# Mutating a nanobody against a bacterial cupin domain

The target is an (S)-ureidoglycine aminohydrolase cupin domain-containing protein from Betaproteobacteria, possibly just one domain of it.

Target sequence: MNSTTQPSLPTLTDFLGRPAPSHDNPRPDRLVKGNPDRTTWTHYSATQGDFDCGIWACEPGAWRIAFPAGKEEFFHVISGRLRITSLAGEAREFGPGDACVIPAGFEGVFEVLEPVRKHFVVIDRNAS

The binder starts as this 124-residue nanobody: EVQLLESGGGEVQPGGSLRLSCAASGFTVSDNPMSWYRQAPGKQREWVSTINVDGDTFYAESVKGRFTISRDNAKNTLYLQMSSLRAEDTAVYYCATQLVILVGGYYVILKDYWGQGTLVTVKP

Predicted starting complex, target first:
């Protein structure tokens, strides 16, 4: 055992563990179709609350999304299929291996076409 | 032309019942998520209930078990049946939709539409 007064160094976080899942559904006033069950495995949360990442799964359904200022999400689809349609009506589908950034202020419809799993990273520049 | 027209508001004693109606024109009620919101004097507008395109219904915790949302597709009308009314239910009630259409098999949000509101007053 080394006798050291150095503070603990940051360690890496991988996604091999099994964090306790959390479960939710879309906000009821945003539902378009269904009421899909969503499961989140959060692998890392920054102490400031401004950075979260992990794995997310969702059953088929559709709901409106509206990202506030300062919030953005990167995701990479592991399995399944989803579609995001902007307010301008431009639709993009994402399947296994595809990646996307949902930028701050984005509004549209998030639709899960086949049960989806994705890696996600969410930042919130307005977290304190 | 999309229009939403609420009716059925009025004064009622505590514990009483009212049914609100929202007549829709310019779109099909059953093809869109439809919601009720309310705004009490001096407060932010709050969500009350939603019926989605599948016909599933959802309620704010404050009204669960007392309010029932429904629709009559033949009349193109949304309803809110309110029972066991309390003083805190006093508000202007609005029906609303974020109108969606299917384009090439996917949902497109067109526009927010709101009714003019109908006043519900529950006497203290």
């Amino acid at each position: 055992m080394n006798s050291t007064t150095q503070p603990s160094l940051p360690t890496l976080t991988d996604f091999l563990g099994r964090p306790a899942p959390s479960h939710d559904n879309p906000r009821p006033d945003r539902l378009v179709k269904g009421n899909p069950d969503r499961t989140t495995w959060t692998h890392y949360s920054a102490t400031q609350g401004d950075f979260d990442c992990g794995i997310w799964a969702c059953e088929p359904g559709a709901w409106r999304i509206a990202f506030p200022a300062g919030k953005e999400e990167f995701f990479h689809v592991i399995s399944g299929r989803l579609r995001i349609t902007s307010l301008a009506g431009e639709a993009r589908e994402f399947g296994p291996g595809d990646a996307c950034v949902i930028p701050a202020g984005f509004e549209g419809v998030f639709e899960v076409l086949e049960p989806v799993r994705k890696h996600f990273v969410v930042i919130d520049r307005n977290a304190s | 032309e999309v229009q939403l027209l609420e009716s059925g508001g009025g004064e009622v004693q505590p514990g009483g019942s009212l049914r609100l109606s929202c007549a829709a024109s310019g779109f099909t009620v059953s093809d869109n998520p439809m919601s009720w919101y309310r705004q009490a004097p001096g407060k932010q507008r709050e969500w009350v209930s939603t019926i989605n395109v599948d016909g599933d219904t959802f309620y704010a915790e404050s009204v669960k078990g007392r309010f029932t949302i429904s629709r009559d597709n033949a009349k193109n009308t949304l309803y809110l049946q309110m029972s066991s009314l309390r003083a805190e239910d006093t508000a202007v009630y609005y029906c609303a939709t974020q109108l969606v259409i299917l384009v090439g098999g996917y949902y497109v949000i067109l526009k927010d539409y709101w009714g003019q509101g109908t006043l519900v007053t529950v006497k203290p």

The site on the target combines a loop, Pro28 to Asn35, with a mostly strand surface that includes Arg64, Arg83, Val109 and Glu111. All structures and binding outcomes here are computed predictions, with nothing measured in an assay.

Every mutation is in the binder, and numbering is sequential along each chain, not an antibody scheme. Each mutant is made from the best design so far and compared with it.

## 1. p.Gln98Glu and p.Ile109Asp

In CDR3, Gln98 hydrogen-bonds to target Arg64, while Ile109 lies against target Arg64, Leu87, Gly108 and Val109. Computationally, this mutant binds far less favorably than the starting design and is dropped.

No reliable binding mode emerges. An acid near an arginine can look attractive, but putting charge into a partly hydrophobic patch probably costs more than it returns.

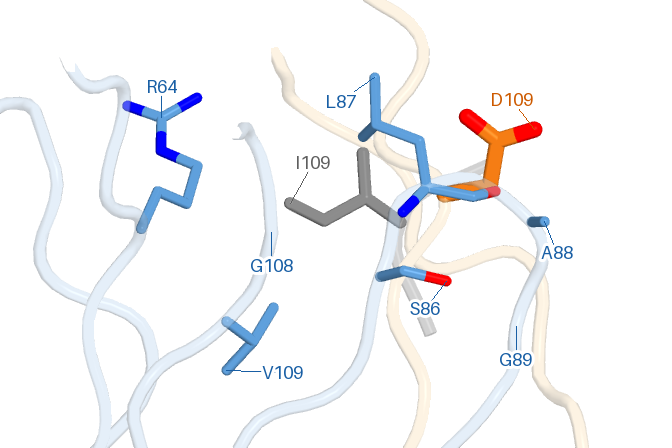
p.Ile109Asp overlaid on the earlier pose near target Arg64, Leu87 and Val109, with the old side chain gray, the new one orange and target residues blue. These views use one predicted model apiece and draw its polar contacts as dashes; the discussion ignores those that don't recur across predictions.

## 2. p.Asp56Trp and p.Tyr107His

Asp56 in CDR2 grazes target Gly34, and Tyr107 in CDR3 touches target Val32, Lys33, Ala62, Val109 and Glu111. Carrying both mutations, the binder forms a far weaker predicted interaction, so neither stays.

Its placement becomes uncertain. The smaller, more polar histidine may fill the tyrosine's space poorly, though the bulky tryptophan could also be responsible.

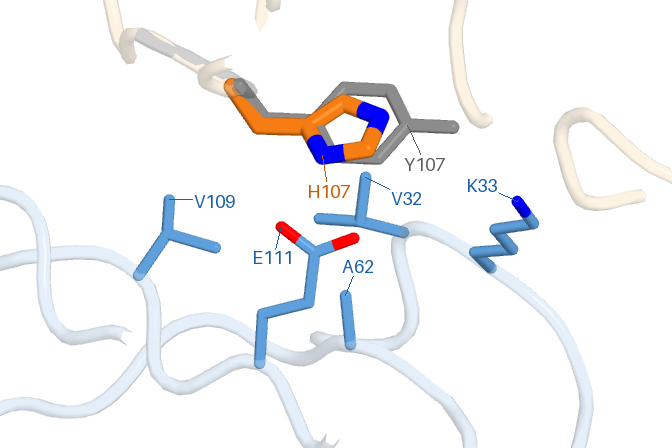
p.Tyr107His beside target Val32, Lys33 and Val109.

## 3. p.Thr50Ser and p.Tyr106Arg

Thr50 in CDR2 rests on target Pro28, and Tyr106 in CDR3 lies across target Arg83, Thr85 and Ala91. From what the model says, this pair likely enhances binding, and both mutations carry forward.

Ser50 only brushes target Pro28 and Asp29. Arg106 still meets target Arg83 and Ala91 and adds a hydrogen bond to the target's Gly89 backbone. Binder Gln98 gains one to the backbone of target Asp29, while binder Ile109 leaves target Gly108. Less crowding or the new bonds could explain the gain.

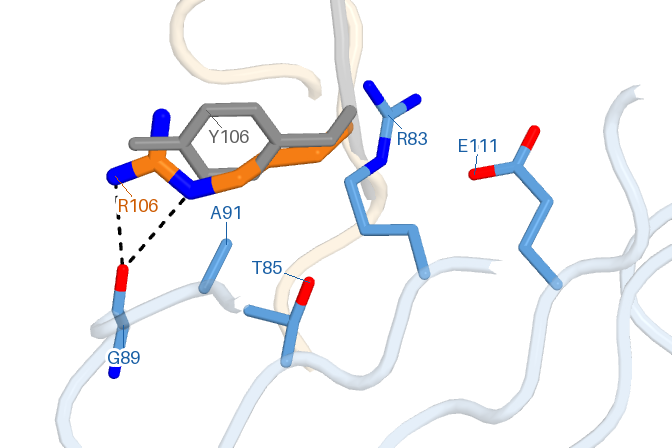
p.Tyr106Arg among target Arg83, Thr85, Gly89 and Ala91.

## 4. p.Ser50Lys and p.Arg106Tyr

Binder Ser50 sits lightly by target Pro28 and Asp29, and binder Arg106 engages target Arg83, Gly89 and Ala91. The modelled interface after these mutations is plausibly far less stable, and both are discarded.

There is no convincing pose. Since the starting design accommodates Tyr106, I suspect the long lysine, which may not fit against the target loop.

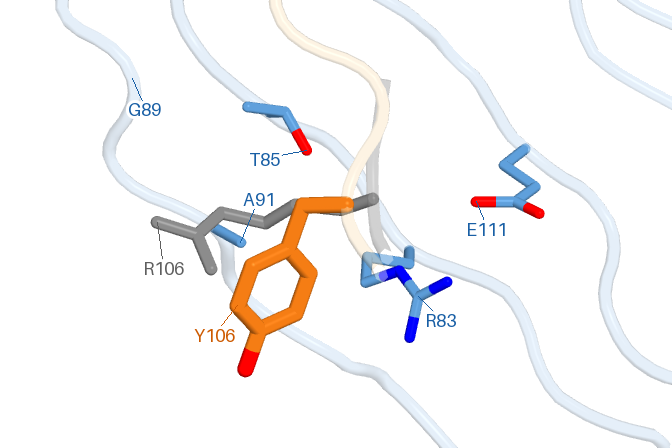
p.Arg106Tyr next to target Arg83, Gly89 and Ala91.

## 5. p.Asp112Glu

Asp112 in CDR3 forms a salt bridge with target Arg64. The predicted binding verdict on lengthening it is about steady, so aspartate stays.

Glu112 makes no consistent target contact. Losing the bridge at so little cost suggests it contributes little, as is common when water competes for charged groups.

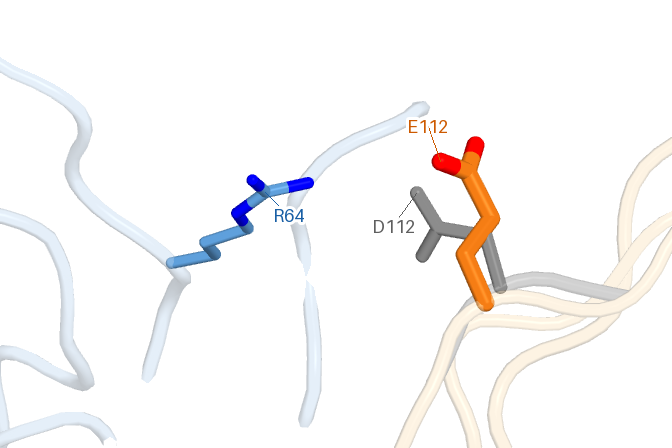
p.Asp112Glu with target Arg64.

## 6. p.Val53Ile and p.Val108Ile

Val53 in CDR2 shares a backbone hydrogen bond with target Val32 and touches target Lys33. Val108 in CDR3 meets target Gly89. Computationally, the mutant binds comparably to the best design so far and is not adopted.

Ile53 keeps the bond and now leans on target Val32, while Ile108 still meets target Gly89. Both positions seem to have room for an extra carbon without much use for it.

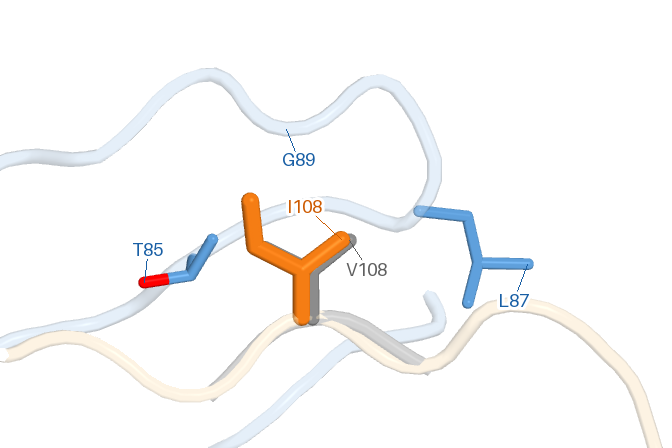
p.Val108Ile near target Thr85, Leu87 and Gly89.

## 7. p.Phe58Thr

Phe58 in CDR2 spreads its ring over target Pro28, Leu31 and Asn35. With threonine there, the binder's predicted interaction is far weaker, so phenylalanine remains.

The model cannot settle on a complex. A short, polar side chain presumably cannot cover this stretch of loop as the ring does.

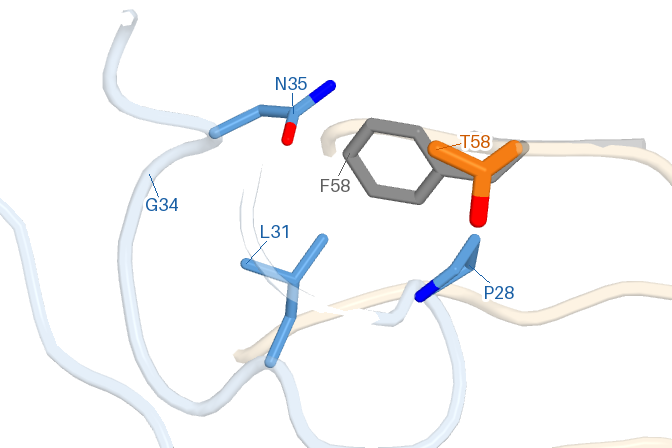
p.Phe58Thr facing target Pro28, Leu31 and Asn35.

## 8. p.Val100Met and p.Tyr107Gln

Both original CDR3 residues touch target Val32, and Tyr107 also reaches target Lys33, Ala62, Val109 and Glu111. According to the model, the pair likely diminishes binding sharply, and it is set aside.

No dependable pose remains. As in mutant 2, a more polar residue at binder position 107 accompanies a large loss, but methionine might equally crowd target Val32.

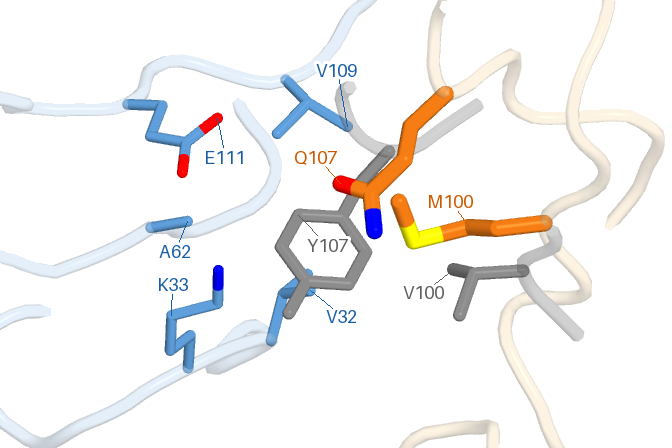
p.Tyr107Gln and p.Val100Met around target Val32, Ala62 and Val109.

## 9. p.Phe58His

This puts a smaller ring where binder Phe58 covers target Pro28, Leu31 and Asn35. The computed interface is plausibly less stable, and the mutation is not kept.

His58 retains target Leu31 and Asn35 but loses Pro28, and the salt bridge between binder Asp54 and target Lys33 disappears. A polar ring seems to replace only part of what phenylalanine provides.

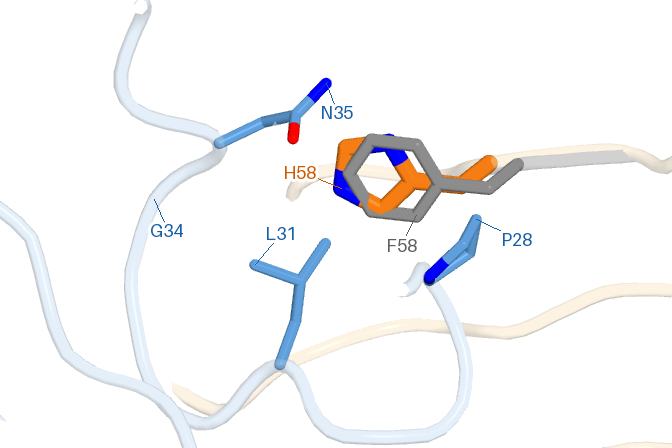
p.Phe58His alongside target Pro28, Leu31 and Asn35.

## 10. p.Phe58Pro

Here proline replaces the binder ring lying over target Pro28, Leu31 and Asn35. The verdict is that predicted binding worsens, so Phe58 stays.

Pro58 touches only target Pro28, and binder Asp54 again loses its bridge to target Lys33. Proline is nonpolar, but it probably lacks the reach and may also distort the CDR2 backbone.

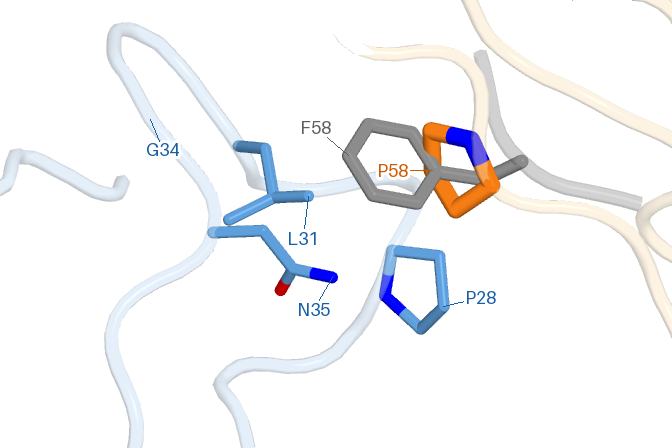
p.Phe58Pro by target Pro28, Leu31 and Asn35.

## 11. p.Phe58His and p.Tyr107Trp

Binder Phe58 contacts target Pro28, Leu31 and Asn35, while binder Tyr107 contacts target Val32, Lys33, Ala62, Val109 and Glu111. Computationally, this mutant binds less favorably than the best design so far and is dropped.

His58 keeps the phenylalanine's partners this time, and Trp107 rests on target Val32 and Val109. However, binder Val53 loses its backbone bond to target Val32, and both it and binder Asp54 let go of target Lys33. Histidine alone gives a similar setback, so the tryptophan need not be at fault.

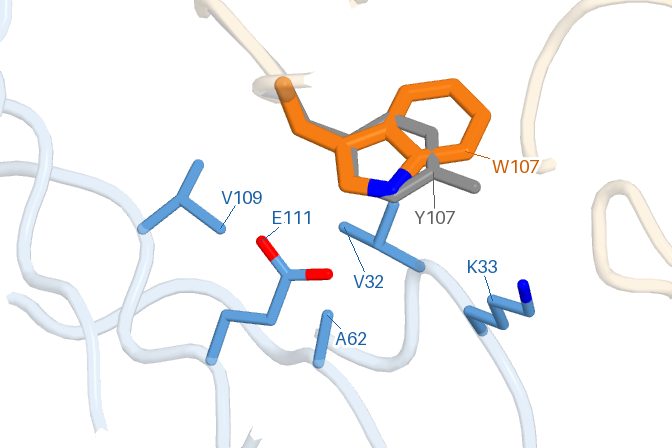
p.Tyr107Trp near target Val32, Lys33 and Val109.

## 12. p.Asn52Leu and p.Arg106Asp

Asn52 in CDR2 hydrogen-bonds to the backbone of target Gly34. Binder Arg106 does likewise with target Gly89 and lies against target Arg83 and Ala91. Carrying these mutations, the binder has a far weaker predicted interaction, and neither is retained.

The complex is too uncertain to read. Leucine's side chain cannot hydrogen-bond, and aspartate may be too short or be repelled by target Glu111. Either could account for the loss.

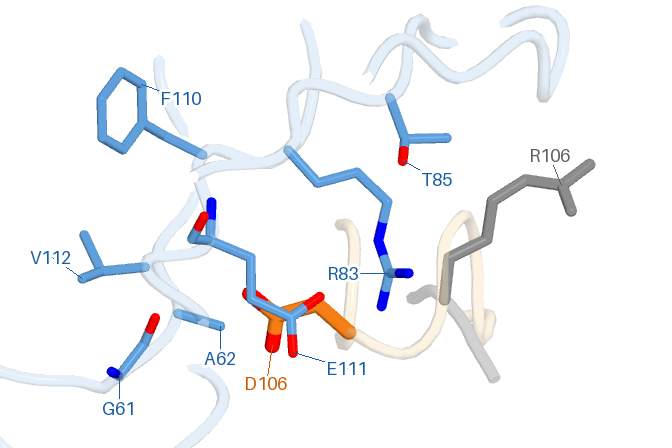
p.Arg106Asp overlaid on the earlier pose near target Arg83, Thr85 and Glu111.

## 13. p.Ser50Asp and p.Val53Ile

Binder Ser50 skims target Pro28 and Asp29, while binder Val53 bonds to the backbone of target Val32 and touches Lys33 beside it. The model says this pair likely diminishes binding greatly, so it is discarded.

No trustworthy pose results. Because Ile53 is tolerated in mutant 6, Asp50 is the likelier cause, perhaps through repulsion from target Asp29.

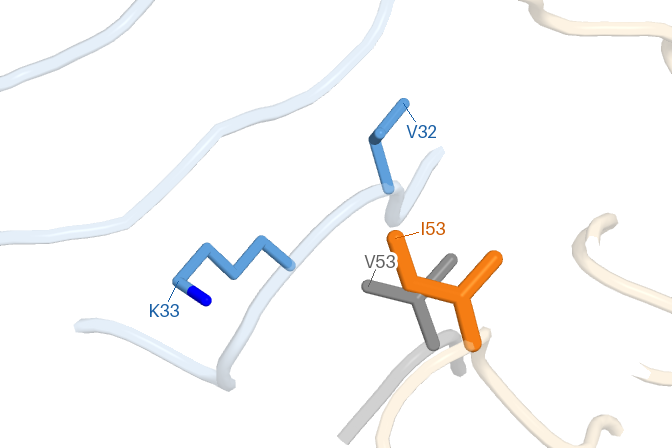
p.Val53Ile with target Val32 and Lys33.

## 14. p.Asp56Gln and p.Tyr107Trp

Binder Asp56 just reaches target Gly34, and binder Tyr107 sits among target Val32, Lys33, Ala62, Val109 and Glu111. The modelled interface after these mutations is plausibly more stable, making this the best design so far.

Gln56 settles against target Gly34, Trp107 lies on target Val32 and Val109, and binder Ile109 regains target Gly108. The broad indole may suit those valines despite having fewer neighbors, though this pair alone cannot assign the credit.

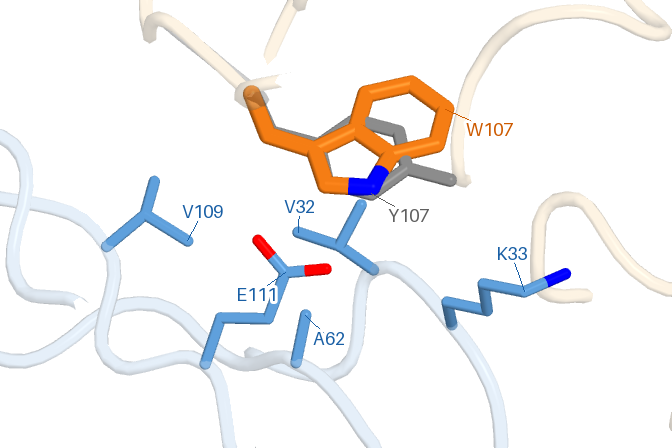
p.Tyr107Trp among target Val32, Ala62 and Val109.

## 15. p.Gln98Phe

Binder Gln98 hydrogen-bonds to the backbone of target Asp29 and leans on target Arg64. The verdict here is greatly improved predicted binding, and Phe98 carries forward.

The ring contacts target Arg30, Val32 and Arg64, while binder Pro33 loses its contact with target Val32. Arginines offer aliphatic stems and flat charged groups that pair well with aromatic rings. Filling this space probably outweighs the lost hydrogen bond.

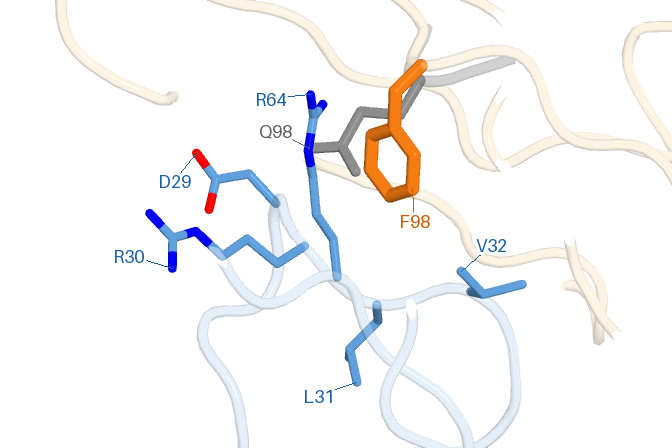
p.Gln98Phe amid target Asp29, Arg30, Val32 and Arg64.

## 16. p.Gln56Asp

This restores the original residue where binder Gln56 rests on target Gly34. Computationally, the mutant binds comparably to the best design so far, which keeps Gln56.

Asp56 makes only glancing contact with that glycine. The indifference suggests that Trp107 supplies most of the gain in mutant 14, although the background now includes Phe98.

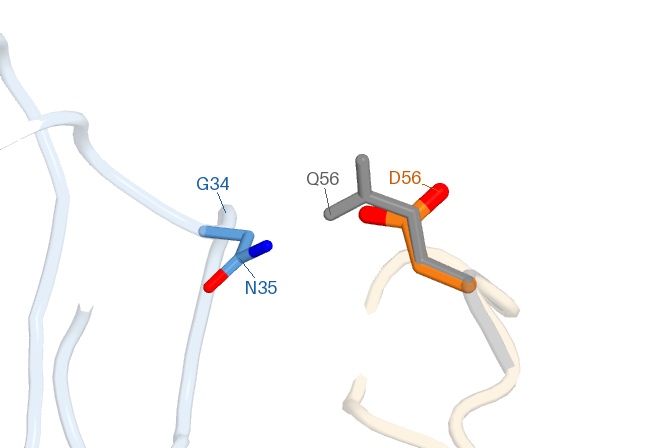
p.Gln56Asp beside target Gly34 and Asn35.

## 17. p.Pro33Ala

Pro33 in the binder's CDR1 has only a faint contact with target Leu31. Carrying alanine, the binder forms a far weaker predicted interaction, so proline stays.

Ala33 makes the same faint contact, and framework Tyr37 no longer presses against target Asp29. These contacts do not explain so large a loss. Proline may help hold CDR1 in shape.

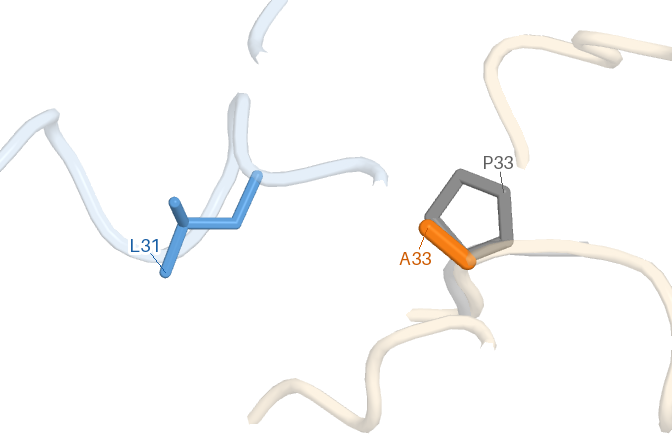
p.Pro33Ala opposite target Leu31.

## 18. p.Arg106Tyr

Binder Arg106 touches target Arg83 and Ala91 and bonds to the target's Gly89 backbone. From what the model says, restoring tyrosine likely has little effect on binding, and arginine stays.

Tyr106 trades that bond for contact with target Thr85, and binder Asp54 gains packing against target Lys33. The near tie points toward position 50 as the main influence in mutants 3 and 4, though their backgrounds differ from this one.

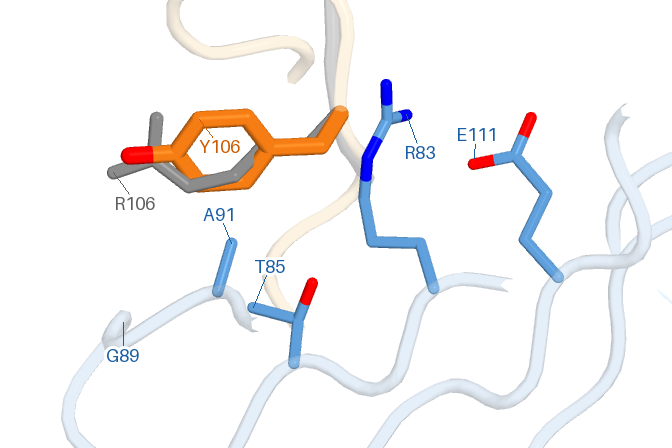
p.Arg106Tyr across target Arg83, Thr85 and Ala91.

## The best design and what the target wants

Mutant 15 is the best overall, with far better predicted binding than the start. It carries p.Thr50Ser, p.Asp56Gln, p.Gln98Phe, p.Tyr106Arg and p.Tyr107Trp.

Final sequence: EVQLLESGGGEVQPGGSLRLSCAASGFTVSDNPMSWYRQAPGKQREWVSSINVDGQTFYAESVKGRFTISRDNAKNTLYLQMSSLRAEDTAVYYCATFLVILVGGRWVILKDYWGQGTLVTVKP

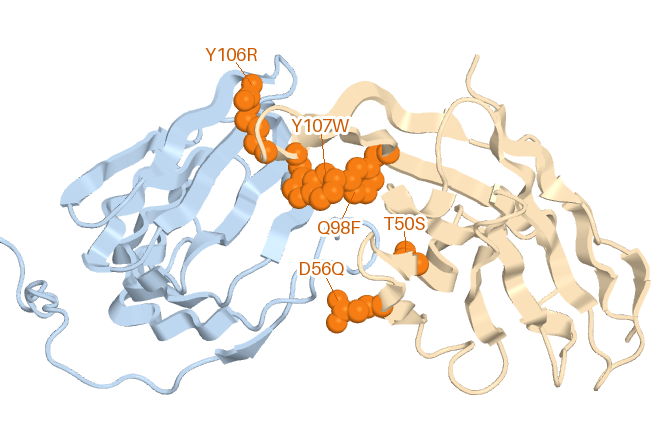
The whole final complex, with the target pale blue, the binder pale orange and side chains that differ from the start as orange spheres.

The predictions favor large aromatic side chains around the target loop. Binder Phe58 covers target Pro28, Leu31 and Asn35, and binder Phe98 fits against target Arg30, Val32 and Arg64. Single mutations support both. Binder Trp107 links target Val32 and Val109, though its advantage over tyrosine is inferred.

The modelled interface also retains hydrogen bonds from binder Asn52, Val53 and Asp54 to the loop's backbone, and from binder Tyr37 to target Asp29. Binder Trp47, Val100 and Ile109 supply further nonpolar contact. The predictions favor keeping binder Pro33 and, less directly, a small neutral residue at position 50. There is more freedom at binder positions 56 (glutamine or aspartate), 106 (arginine or tyrosine), 112 (either acid), and 53 and 108 (valine or isoleucine).

What the predictions disfavor most clearly is shrinking binder Phe58 or swapping binder Pro33 for alanine. Paired mutations also warn against charge at position 50, smaller polar residues at 107, and acids at 98, 106 or 109, even with the target's arginines close by.